# Editing a minibinder against a BlaI/MecI/CopY family regulator

The target is a BlaI/MecI/CopY family transcriptional regulator from Eubacteriales.

Target sequence: MKDCRLTEAETKFAEIIWANGPLKSSELVRLCEGSLNWKKSTTYTMLKRLEDKGIFQNENGLVRSLIGKEDFYAEQSKQFVAETFEGSLPRFVAAFARRKKLSEKEIDELQKLIDEHRGE

Starting binder sequence: SEIEEEIAEIKRWQRKFERELKELERQEAVFAEAVRSLEAAGIESEAEKRRYESAKSNLSFARFQMALVKLPIRILERWREEDEKELAEERAAQ

Here is the predicted structure of the unmutated complex.
């Protein structure tokens, strides 16, 4: 599955297209100049980047979404599980296991969160 | 020093989890808006019903992930405070 990660700048740009599209690339340039203070060249470079990721399409100056906003964030949410539960949290614990301890309260809170989600 | 290196490591992990929390907050906001919008407008078609149930499920999961990330952020802040106090005491003893 392809990585759905966007930078902060890419995210702001994508949300302009989702809010205003489908639209002409010239109008997109105008919107990004107004709200992001981007030069035209920056807008076209970023549009090409996100087109290459398969999120948007620029067809002869008409820009449209290939993936809707809700669907994009739903997919990102699925990929985020692997990064957090199979990556960041275990590495966090491992990095500090020999030097730091979780309090009993912190352990109980973690267990409660897991139990609440699983017991539905 | 060893304490200073640990404080720096704690700060790196804090920034990592804070970035993850920011992304989860963005996801949560999108799903929360979808739920509210559908509830306000009505859920009539089978497509709308599927979108509504999907948005509710995604919202619940995003909130769960947010809670799980907020916990290590609080833990790291407690450890950082402990280490900074220890460093101050060490420097005062010199």
């Amino acid at each position: 599955m392809k990585d759905c990660r966007l930078t902060e700048a890419e995210t702001k740009f994508a949300e302009i297209i989702w809010a205003n599209g489908p639209l002409k690339s010239s109008e997109l340039v105008r919107l990004c100049e107004g709200s992001l203070n981007w030069k035209k060249s920056t807008t076209y470079t970023m549009l090409k980047r996100l087109e290459d990721k398969g999120i948007f399409q620029n067809e002869n100056g008409l820009v449209r979404s290939l993936i809707g906003k809700e669907d994009f964030y739903a997919e990102q949410s699925k990929q985020f599980v692997a990064e957090t539960f199979e990556g960041s949290l275990p590495r966090f614990v491992a990095a500090f296991a020999r030097r730091k301890k979780l309090s009993e309260k912190e352990i109980d809170e973690l267990q409660k969160l897991i139990d609440e989600h699983r017991g539905e | 020093s060893e304490i200073e290196e640990e404080i720096a490591e704690i700060k790196r992990w804090q920034r990592k989890f804070e970035r993850e929390l920011k992304e989860l907050e963005r996801q949560e906001a999108v799903f929360a808006e979808a739920v509210r919008s559908l509830e306000a407008a009505g859920i009539e078609s089978e497509a709308e019903k599927r979108r509504y149930e999907s948005a509710k499920s995604n919202l619940s999961f995003a909130r769960f992930q947010m809670a799980l990330v907020k916990l290590p952020i609080r833990i790291l802040e407690r450890w950082r405070e402990e280490d900074e106090k220890e460093l101050a005491e060490e420097r005062a003893a010199q």

Every structure, gain, loss and neutral result here is computed rather than measured.

## Mutant 1

What happens on changing the binder's phenylalanine 61 to leucine, in its second helix?

Prediction: Essentially no change, so the starting design stays. Leucine keeps the packing against target Val81 but gives up target His117, suggesting that an aromatic ring is dispensable here.

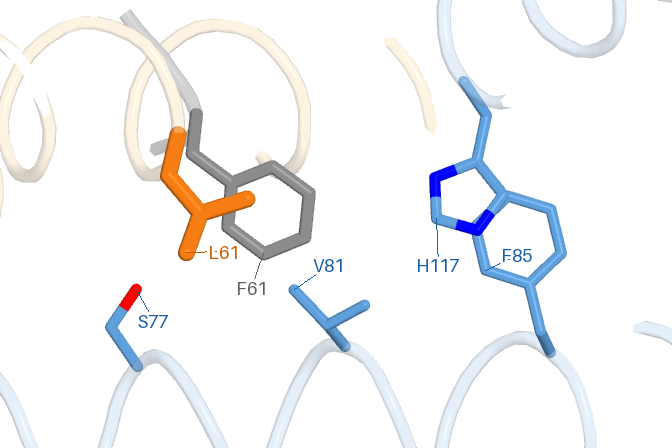
Phenylalanine 61 to leucine, with the old side chain gray, the new one orange, and target Ser77, Val81, Phe85 and His117 blue. Only one of the repeated predictions is pictured each time, with dashes for its possible hydrogen bonds; the text goes by what most predictions agree on, which may be fewer bonds.

## Mutant 2

How does the binder respond to glutamine 65 to leucine, one turn along that helix?

Prediction: The effect is neutral, and the edit is set aside. Glutamine only grazes target Ser77, Phe80 and Val81, while leucine packs against the last two. That hydrophobic match brings no clear benefit alone.

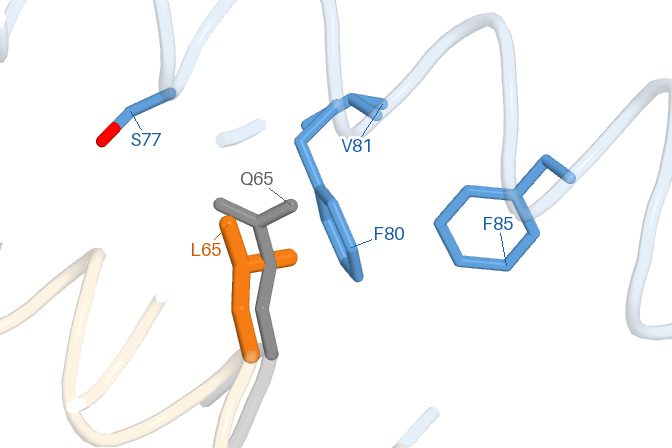
Glutamine 65 to leucine, beside target Ser77, Phe80, Val81 and Phe85.

## Mutant 3

What follows from arginine 74 to phenylalanine, also in the second helix?

Prediction: A predicted loss. The binder trades a salt bridge with target Glu109 for packing against target Glu106. These acidic neighbours probably suit a positive charge better than a nonpolar ring.

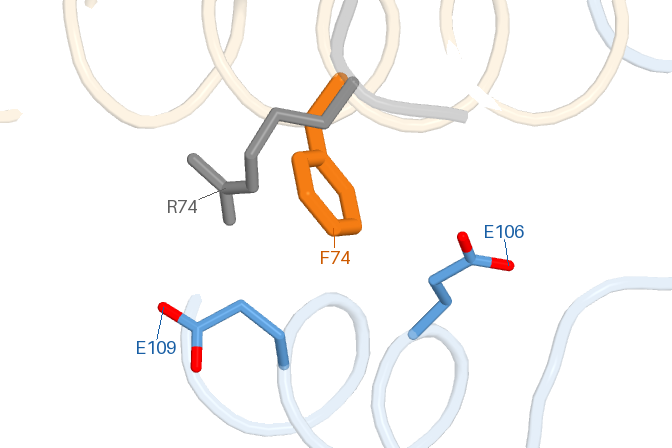
Arginine 74 to phenylalanine, near target Glu106 and Glu109.

## Mutant 4

What is the effect of tryptophan 79 to phenylalanine, late in the second helix?

Prediction: The predicted loss is large. Tryptophan lies against target Phe92, Phe96, Lys100, Lys101 and Leu102 and hydrogen bonds to the Lys101 backbone. Phenylalanine is smaller and lacks the ring NH, a plausible cause, although the mutant cannot be placed reliably on the target.

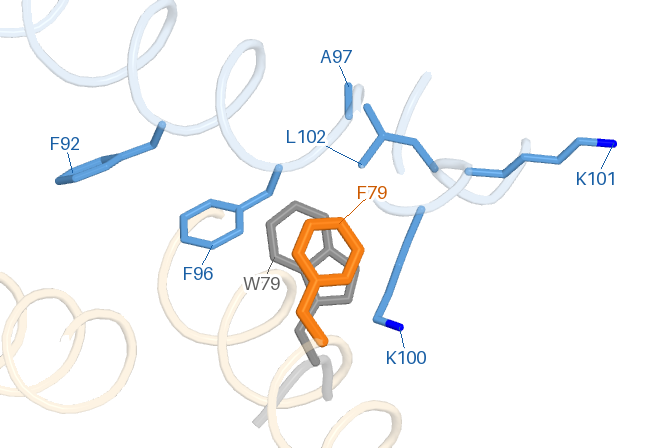
Tryptophan 79 to phenylalanine, among target Phe92, Phe96, Lys100, Lys101 and Leu102.

## Mutant 5

How do glutamine 27 to phenylalanine and phenylalanine 31 to histidine, in the first helix, combine with glutamine 65 to leucine?

Prediction: They give a large predicted loss. Originally, binder Gln27 hydrogen bonds to target Gln76, and binder Phe31 rests on target Tyr73 and Ala74. The more polar histidine may suit that patch poorly, but the new complex is too uncertain to interpret, and no edit can be singled out.

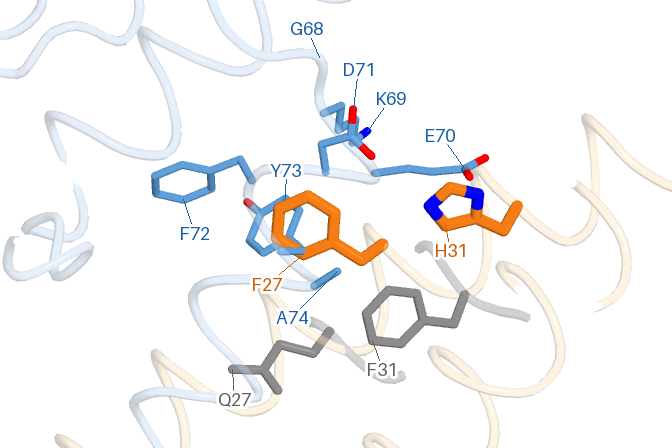
Glutamine 27 to phenylalanine and phenylalanine 31 to histidine, overlaid on the earlier design's pose near target Glu70, Tyr73 and Ala74.

## Mutant 6

What comes of lysine 22 to isoleucine, phenylalanine 61 to tyrosine, phenylalanine 64 to isoleucine and alanine 67 to glutamate?

Prediction: A large predicted loss, with no dependable binding arrangement. Beforehand, the two binder phenylalanines together cover target Val81, Phe85, Leu113 and His117, while binder Lys22 and Ala67 make only glancing contact. Removing a ring and adding charge near target Leu113 might disrupt this largely hydrophobic patch.

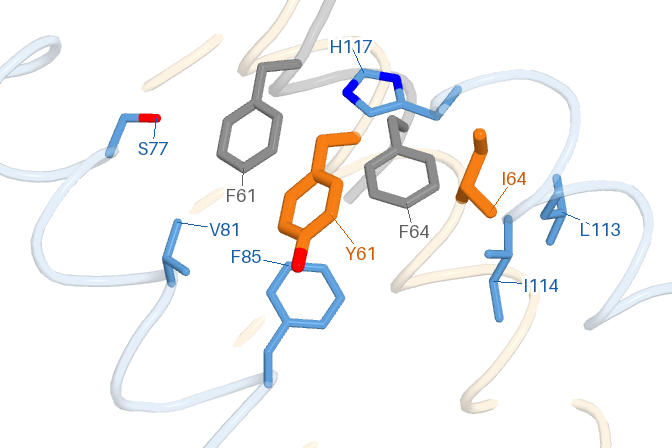
Phenylalanine 61 to tyrosine and phenylalanine 64 to isoleucine, overlaid on the earlier design's pose near target Val81, Phe85, Leu113 and His117.

## Mutant 7

What if glutamine 27 to phenylalanine accompanies phenylalanine 61 to leucine and glutamine 65 to leucine?

Prediction: A predicted gain makes this the best design so far, and all three edits carry forward. Binder Phe27 gives up the hydrogen bond to target Gln76 but packs across Tyr73, Gln76, Ser77 and Phe80. Both leucines meet target Val81. The ring plausibly suits its aromatic neighbours, though the leucines, each neutral alone, may contribute in combination.

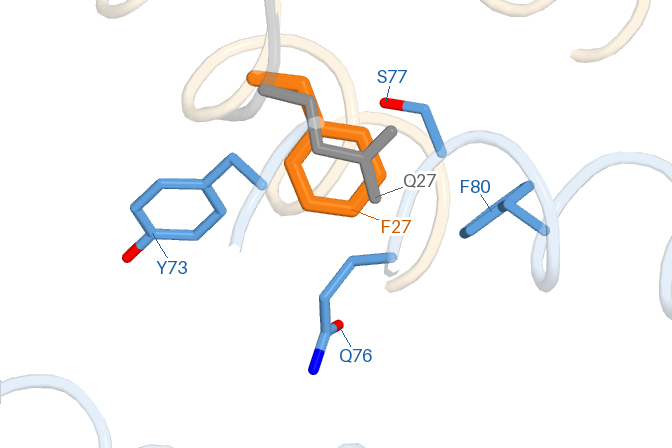
Glutamine 27 to phenylalanine, with target Tyr73, Gln76, Ser77 and Phe80.

## Mutant 8

How does this design fare with arginine 26 to lysine, tryptophan 79 to aspartate and aspartate 83 to asparagine?

Prediction: It shows a predicted loss. Binder Asp79 forms a salt bridge with target Lys101, which seems poor compensation for tryptophan's broad packing. The other edits also remove contacts: packing on target Tyr73 from position 26, and a salt bridge to target Lys100 from position 83.

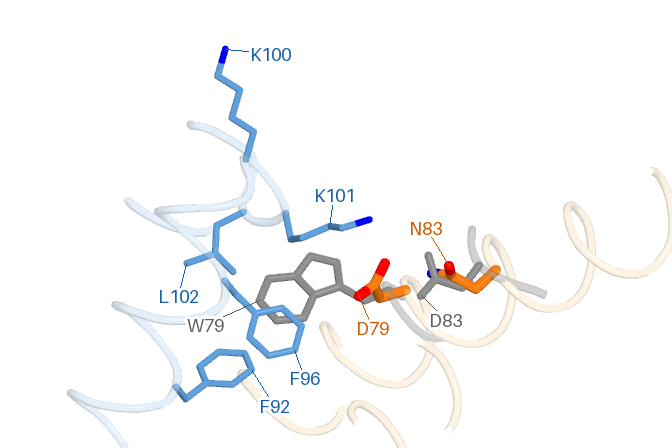
Tryptophan 79 to aspartate and aspartate 83 to asparagine, near target Phe96, Lys100 and Lys101.

## Mutant 9

What results from leucine 24 to lysine, leucine 71 to isoleucine, leucine 76 to isoleucine and glutamate 82 to glycine?

Prediction: The result is a large predicted loss. Binder position 76 lets go of target Phe92 and Phe96, and position 71 shifts from target Leu110 to Leu113. The lysine keeps target Phe80 and adds a hydrogen bond to Gln76. Lost hydrophobic packing and a helix loosened by glycine are both possible causes.

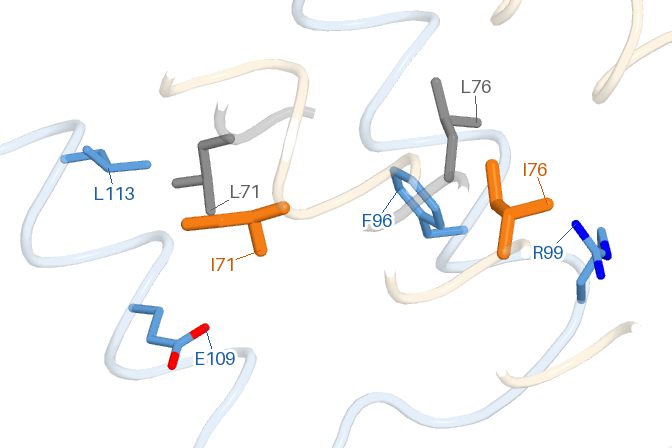
Leucine 71 to isoleucine and leucine 76 to isoleucine, with the old binder overlaid on the new pose near target Phe96, Arg99, Glu109 and Leu113.

## Mutant 10

What does phenylalanine 17 to alanine do in the binder's first helix?

Prediction: It causes a predicted loss. The ring sits against target Ser88 and Phe92, whereas alanine makes no lasting contact. A methyl group is probably too short to reach this surface.

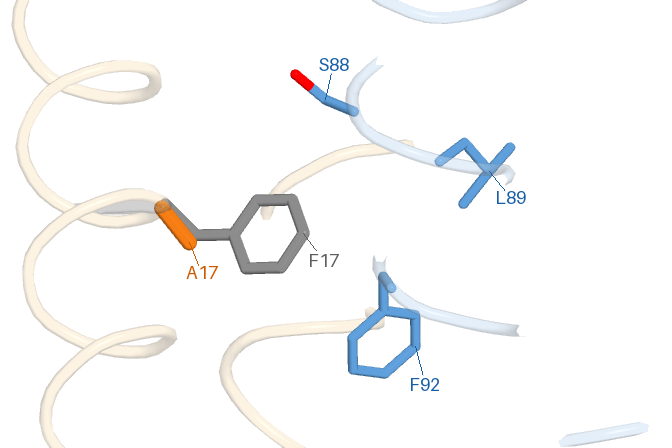
Phenylalanine 17 to alanine, beside target Ser88, Leu89 and Phe92.

## Mutant 11

Where do glutamate 20 to isoleucine, phenylalanine 27 to tyrosine and leucine 71 to isoleucine lead?

Prediction: To a predicted loss. Binder Tyr27 and Ile71 keep their predecessors' partners. Binder Ile20 packs against target Phe80 and Thr84 but cannot make glutamate's hydrogen bond to target Ser88. That bond may matter, though the three effects are not separated.

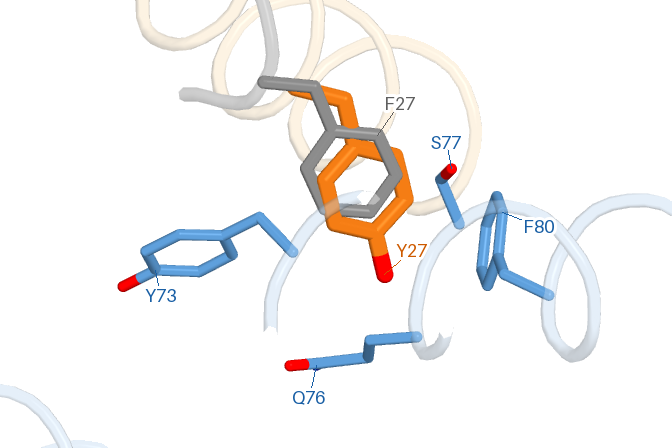
Phenylalanine 27 to tyrosine, with target Tyr73, Gln76, Ser77 and Phe80.

## Mutant 12

What is expected from valine 30 to methionine, leucine 61 to tyrosine, leucine 71 to phenylalanine and arginine 74 to valine?

Prediction: A large predicted loss. The three enlarged side chains still find partners, newly reaching target Glu70, His117 and Glu106 respectively. However, target Glu109 loses both its packing with binder position 71 and its salt bridge with position 74. As in mutant 3, removing the arginine may contribute.

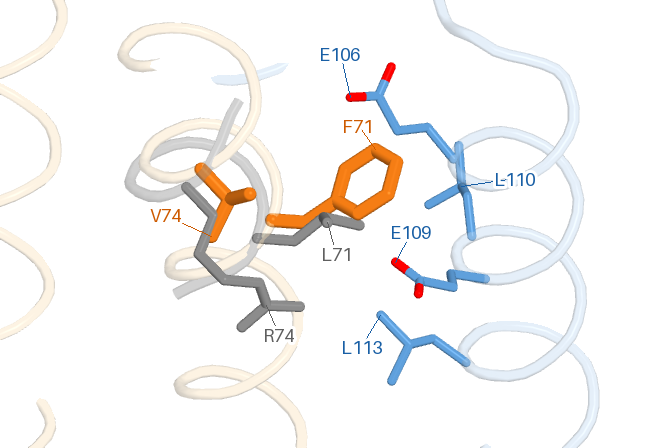
Leucine 71 to phenylalanine and arginine 74 to valine, near target Glu106, Glu109, Leu110 and Leu113.

## Mutant 13

How does glutamate 20 to alanine perform by itself?

Prediction: This edit brings a predicted loss. Alanine still touches target Phe80, but the hydrogen bond to target Ser88 disappears, as it does with isoleucine. Glutamate may fit because it offers both a carbon stem for packing and a polar tip.

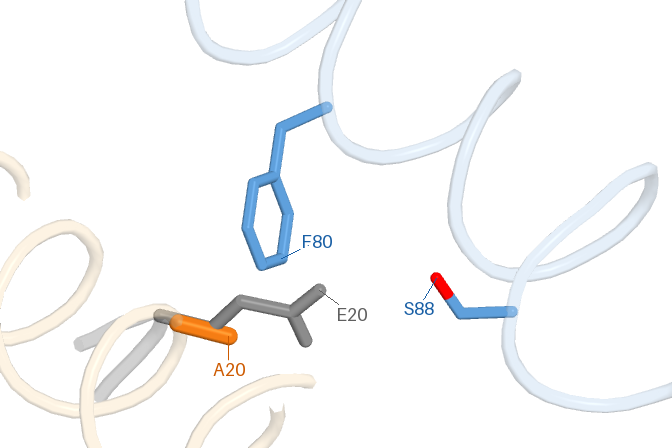
Glutamate 20 to alanine, beside target Phe80 and Ser88.

## Mutant 14

What happens with alanine 34 to serine, leucine 68 to isoleucine, isoleucine 75 to alanine and aspartate 83 to proline?

Prediction: Together they produce a predicted loss. Serine adds a hydrogen bond to target Glu70, and binder position 68 exchanges target Leu89 for Leu113. The likelier costs are that alanine hardly reaches target Leu102 and Glu106, while proline drops the salt bridge to target Lys100 and may distort the helix.

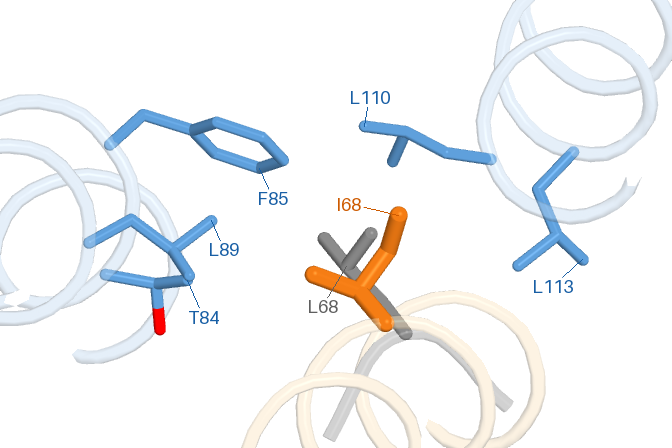
Leucine 68 to isoleucine, among target Phe85, Leu89 and Leu113.

## Mutant 15

What about isoleucine 75 to valine, in the second helix?

Prediction: A predicted gain, so Val75 joins the best design so far. Although one carbon smaller, valine retains target Leu102 and Glu106. Elsewhere, binder Leu65 picks up target Thr84 and binder Leu71 picks up Glu106, while binder Trp79 leaves Leu102. The helix may settle differently, but the contacts offer no clear explanation.

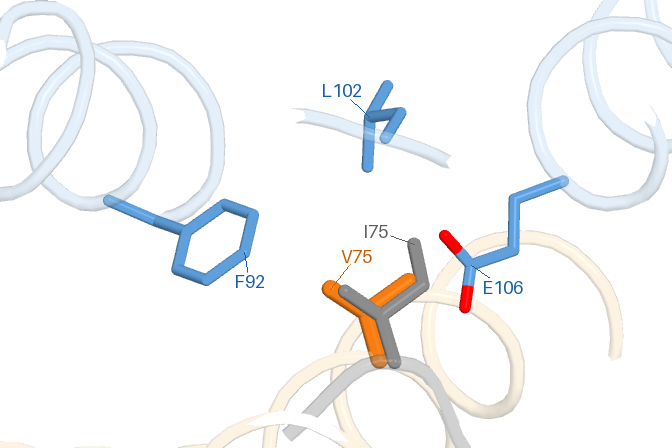
Isoleucine 75 to valine, with target Phe92, Leu102 and Glu106.

## Mutant 16

How do glutamate 23 to glutamine, asparagine 58 to leucine and tryptophan 79 to phenylalanine affect the binder?

Prediction: A large predicted loss follows. Leucine firms up a faint contact with target Ala74, but glutamine forfeits a salt bridge to target Arg5. Binder Phe79 keeps target Phe96 and Lys100 while losing Phe92 and the Lys101 backbone hydrogen bond, consistent with the cost of that edit alone.

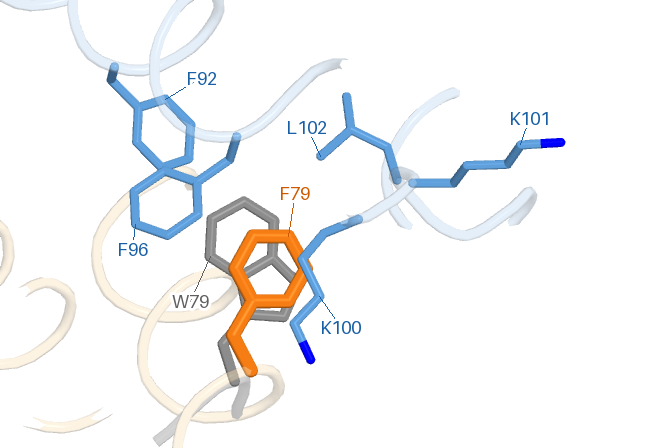
Tryptophan 79 to phenylalanine, near target Phe92, Phe96, Lys100 and Lys101.

## Mutant 17

What if asparagine 58 to leucine and tryptophan 79 to phenylalanine come instead with glutamate 20 to alanine and leucine 65 to valine?

Prediction: The combination is a predicted loss. Binder Leu58 reaches target Ala74 and Lys78, and binder Val65 adds target Phe85. Yet the hydrogen bonds to target Ser88 and Lys101 both vanish. The extra packing apparently cannot offset two edits that are each unfavorable alone.

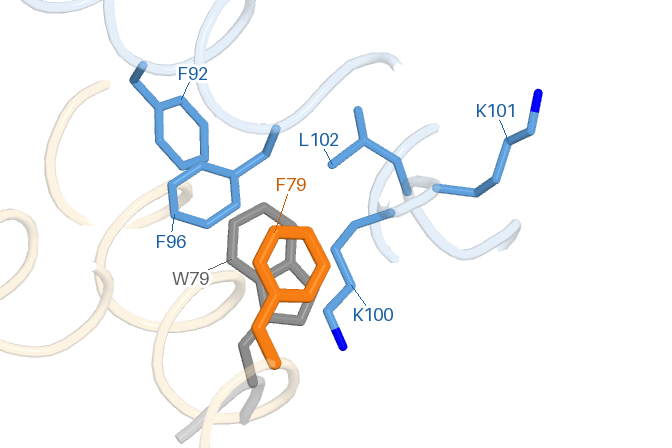
Tryptophan 79 to phenylalanine, beside target Phe92, Phe96, Lys101 and Leu102.

## Mutant 18

What do glutamate 9 to lysine, phenylalanine 17 to valine and alanine 34 to valine do along the first helix?

Prediction: They lead to a large predicted loss. Lysine hydrogen bonds to the backbone of target Ala95 but sacrifices the salt bridge with target Arg99. Binder Val17 loses the ring's contacts with target Ser88, Leu89 and Phe92. These changes probably outweigh binder Val34's closer contact with target Glu70.

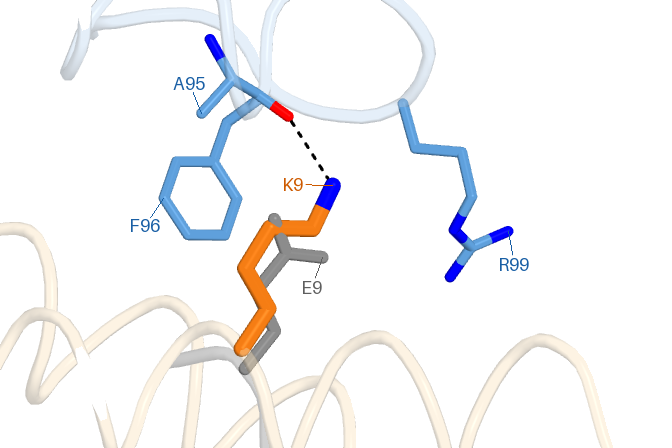
Glutamate 9 to lysine, with target Ala95, Phe96 and Arg99.

## Mutant 19

What is the outcome of alanine 29 to serine, serine 54 to arginine, asparagine 58 to leucine and proline 72 to leucine?

Prediction: A predicted gain, and all four edits are kept. Unlike the serine it replaces, binder Arg54 reaches the target, forming a salt bridge with Asp71 and joining binder Leu58 against target Ala74. Binder Leu72 keeps proline's contact with target Phe92 and may steady the second helix. Position 29 has no stable target contact either way. No single edit can claim the gain.

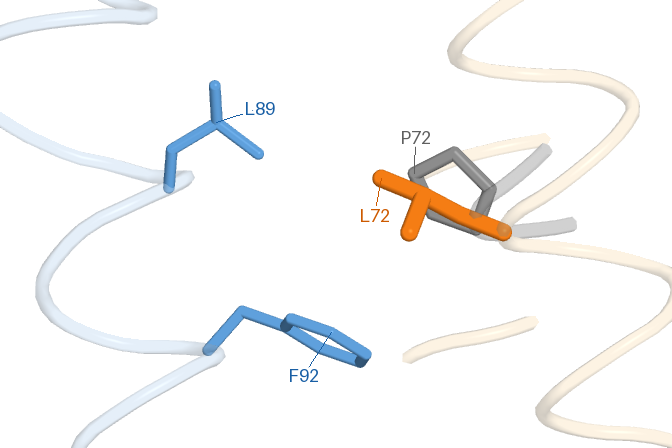
Proline 72 to leucine, beside target Leu89 and Phe92.

## The resulting design

Mutant 19 is the best overall. It also carries the edits of mutants 7 and 15, and shows a large predicted gain over the start, with a confidently modelled interface.

Final binder sequence: SEIEEEIAEIKRWQRKFERELKELERFESVFAEAVRSLEAAGIESEAEKRRYERAKSLLSLARFLMALVKLLIRVLERWREEDEKELAEERAAQ

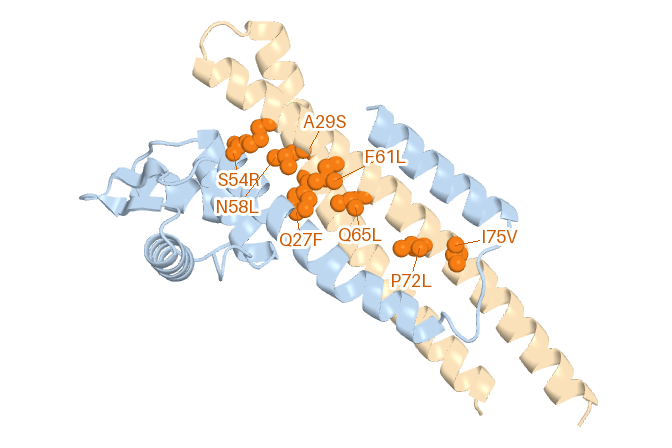
The whole final complex, with the target pale blue, the binder pale orange and side chains that differ from the start as orange spheres.

## What this target wants from a binder

The predictions favor aromatic anchors on both binder helices. Phe17 and Trp79 meet target Phe92, with the tryptophan also covering target Phe96 and hydrogen bonding to the Lys101 backbone. Binder Phe27 spans target Tyr73 to Phe80, though its support comes from a combined mutant. Aliphatic side chains fill in along the second helix: valine at 75 and, as parts of favorable combinations, leucines at 58, 61, 65 and 72.

Around this core, the models favor complementary charges: binder Arg74 with target Glu109 and, less directly tested, binder Arg54, Glu9 and Asp83 with target Asp71, Arg99 and Lys100 respectively. Glutamate is preferred at binder position 20, although its hydrogen bond to target Ser88 is absent from the final model.

The predictions argue against shrinking binder Phe17 or Trp79, making Glu20 or Arg74 nonpolar, or counting on extra packing elsewhere to repay those losses.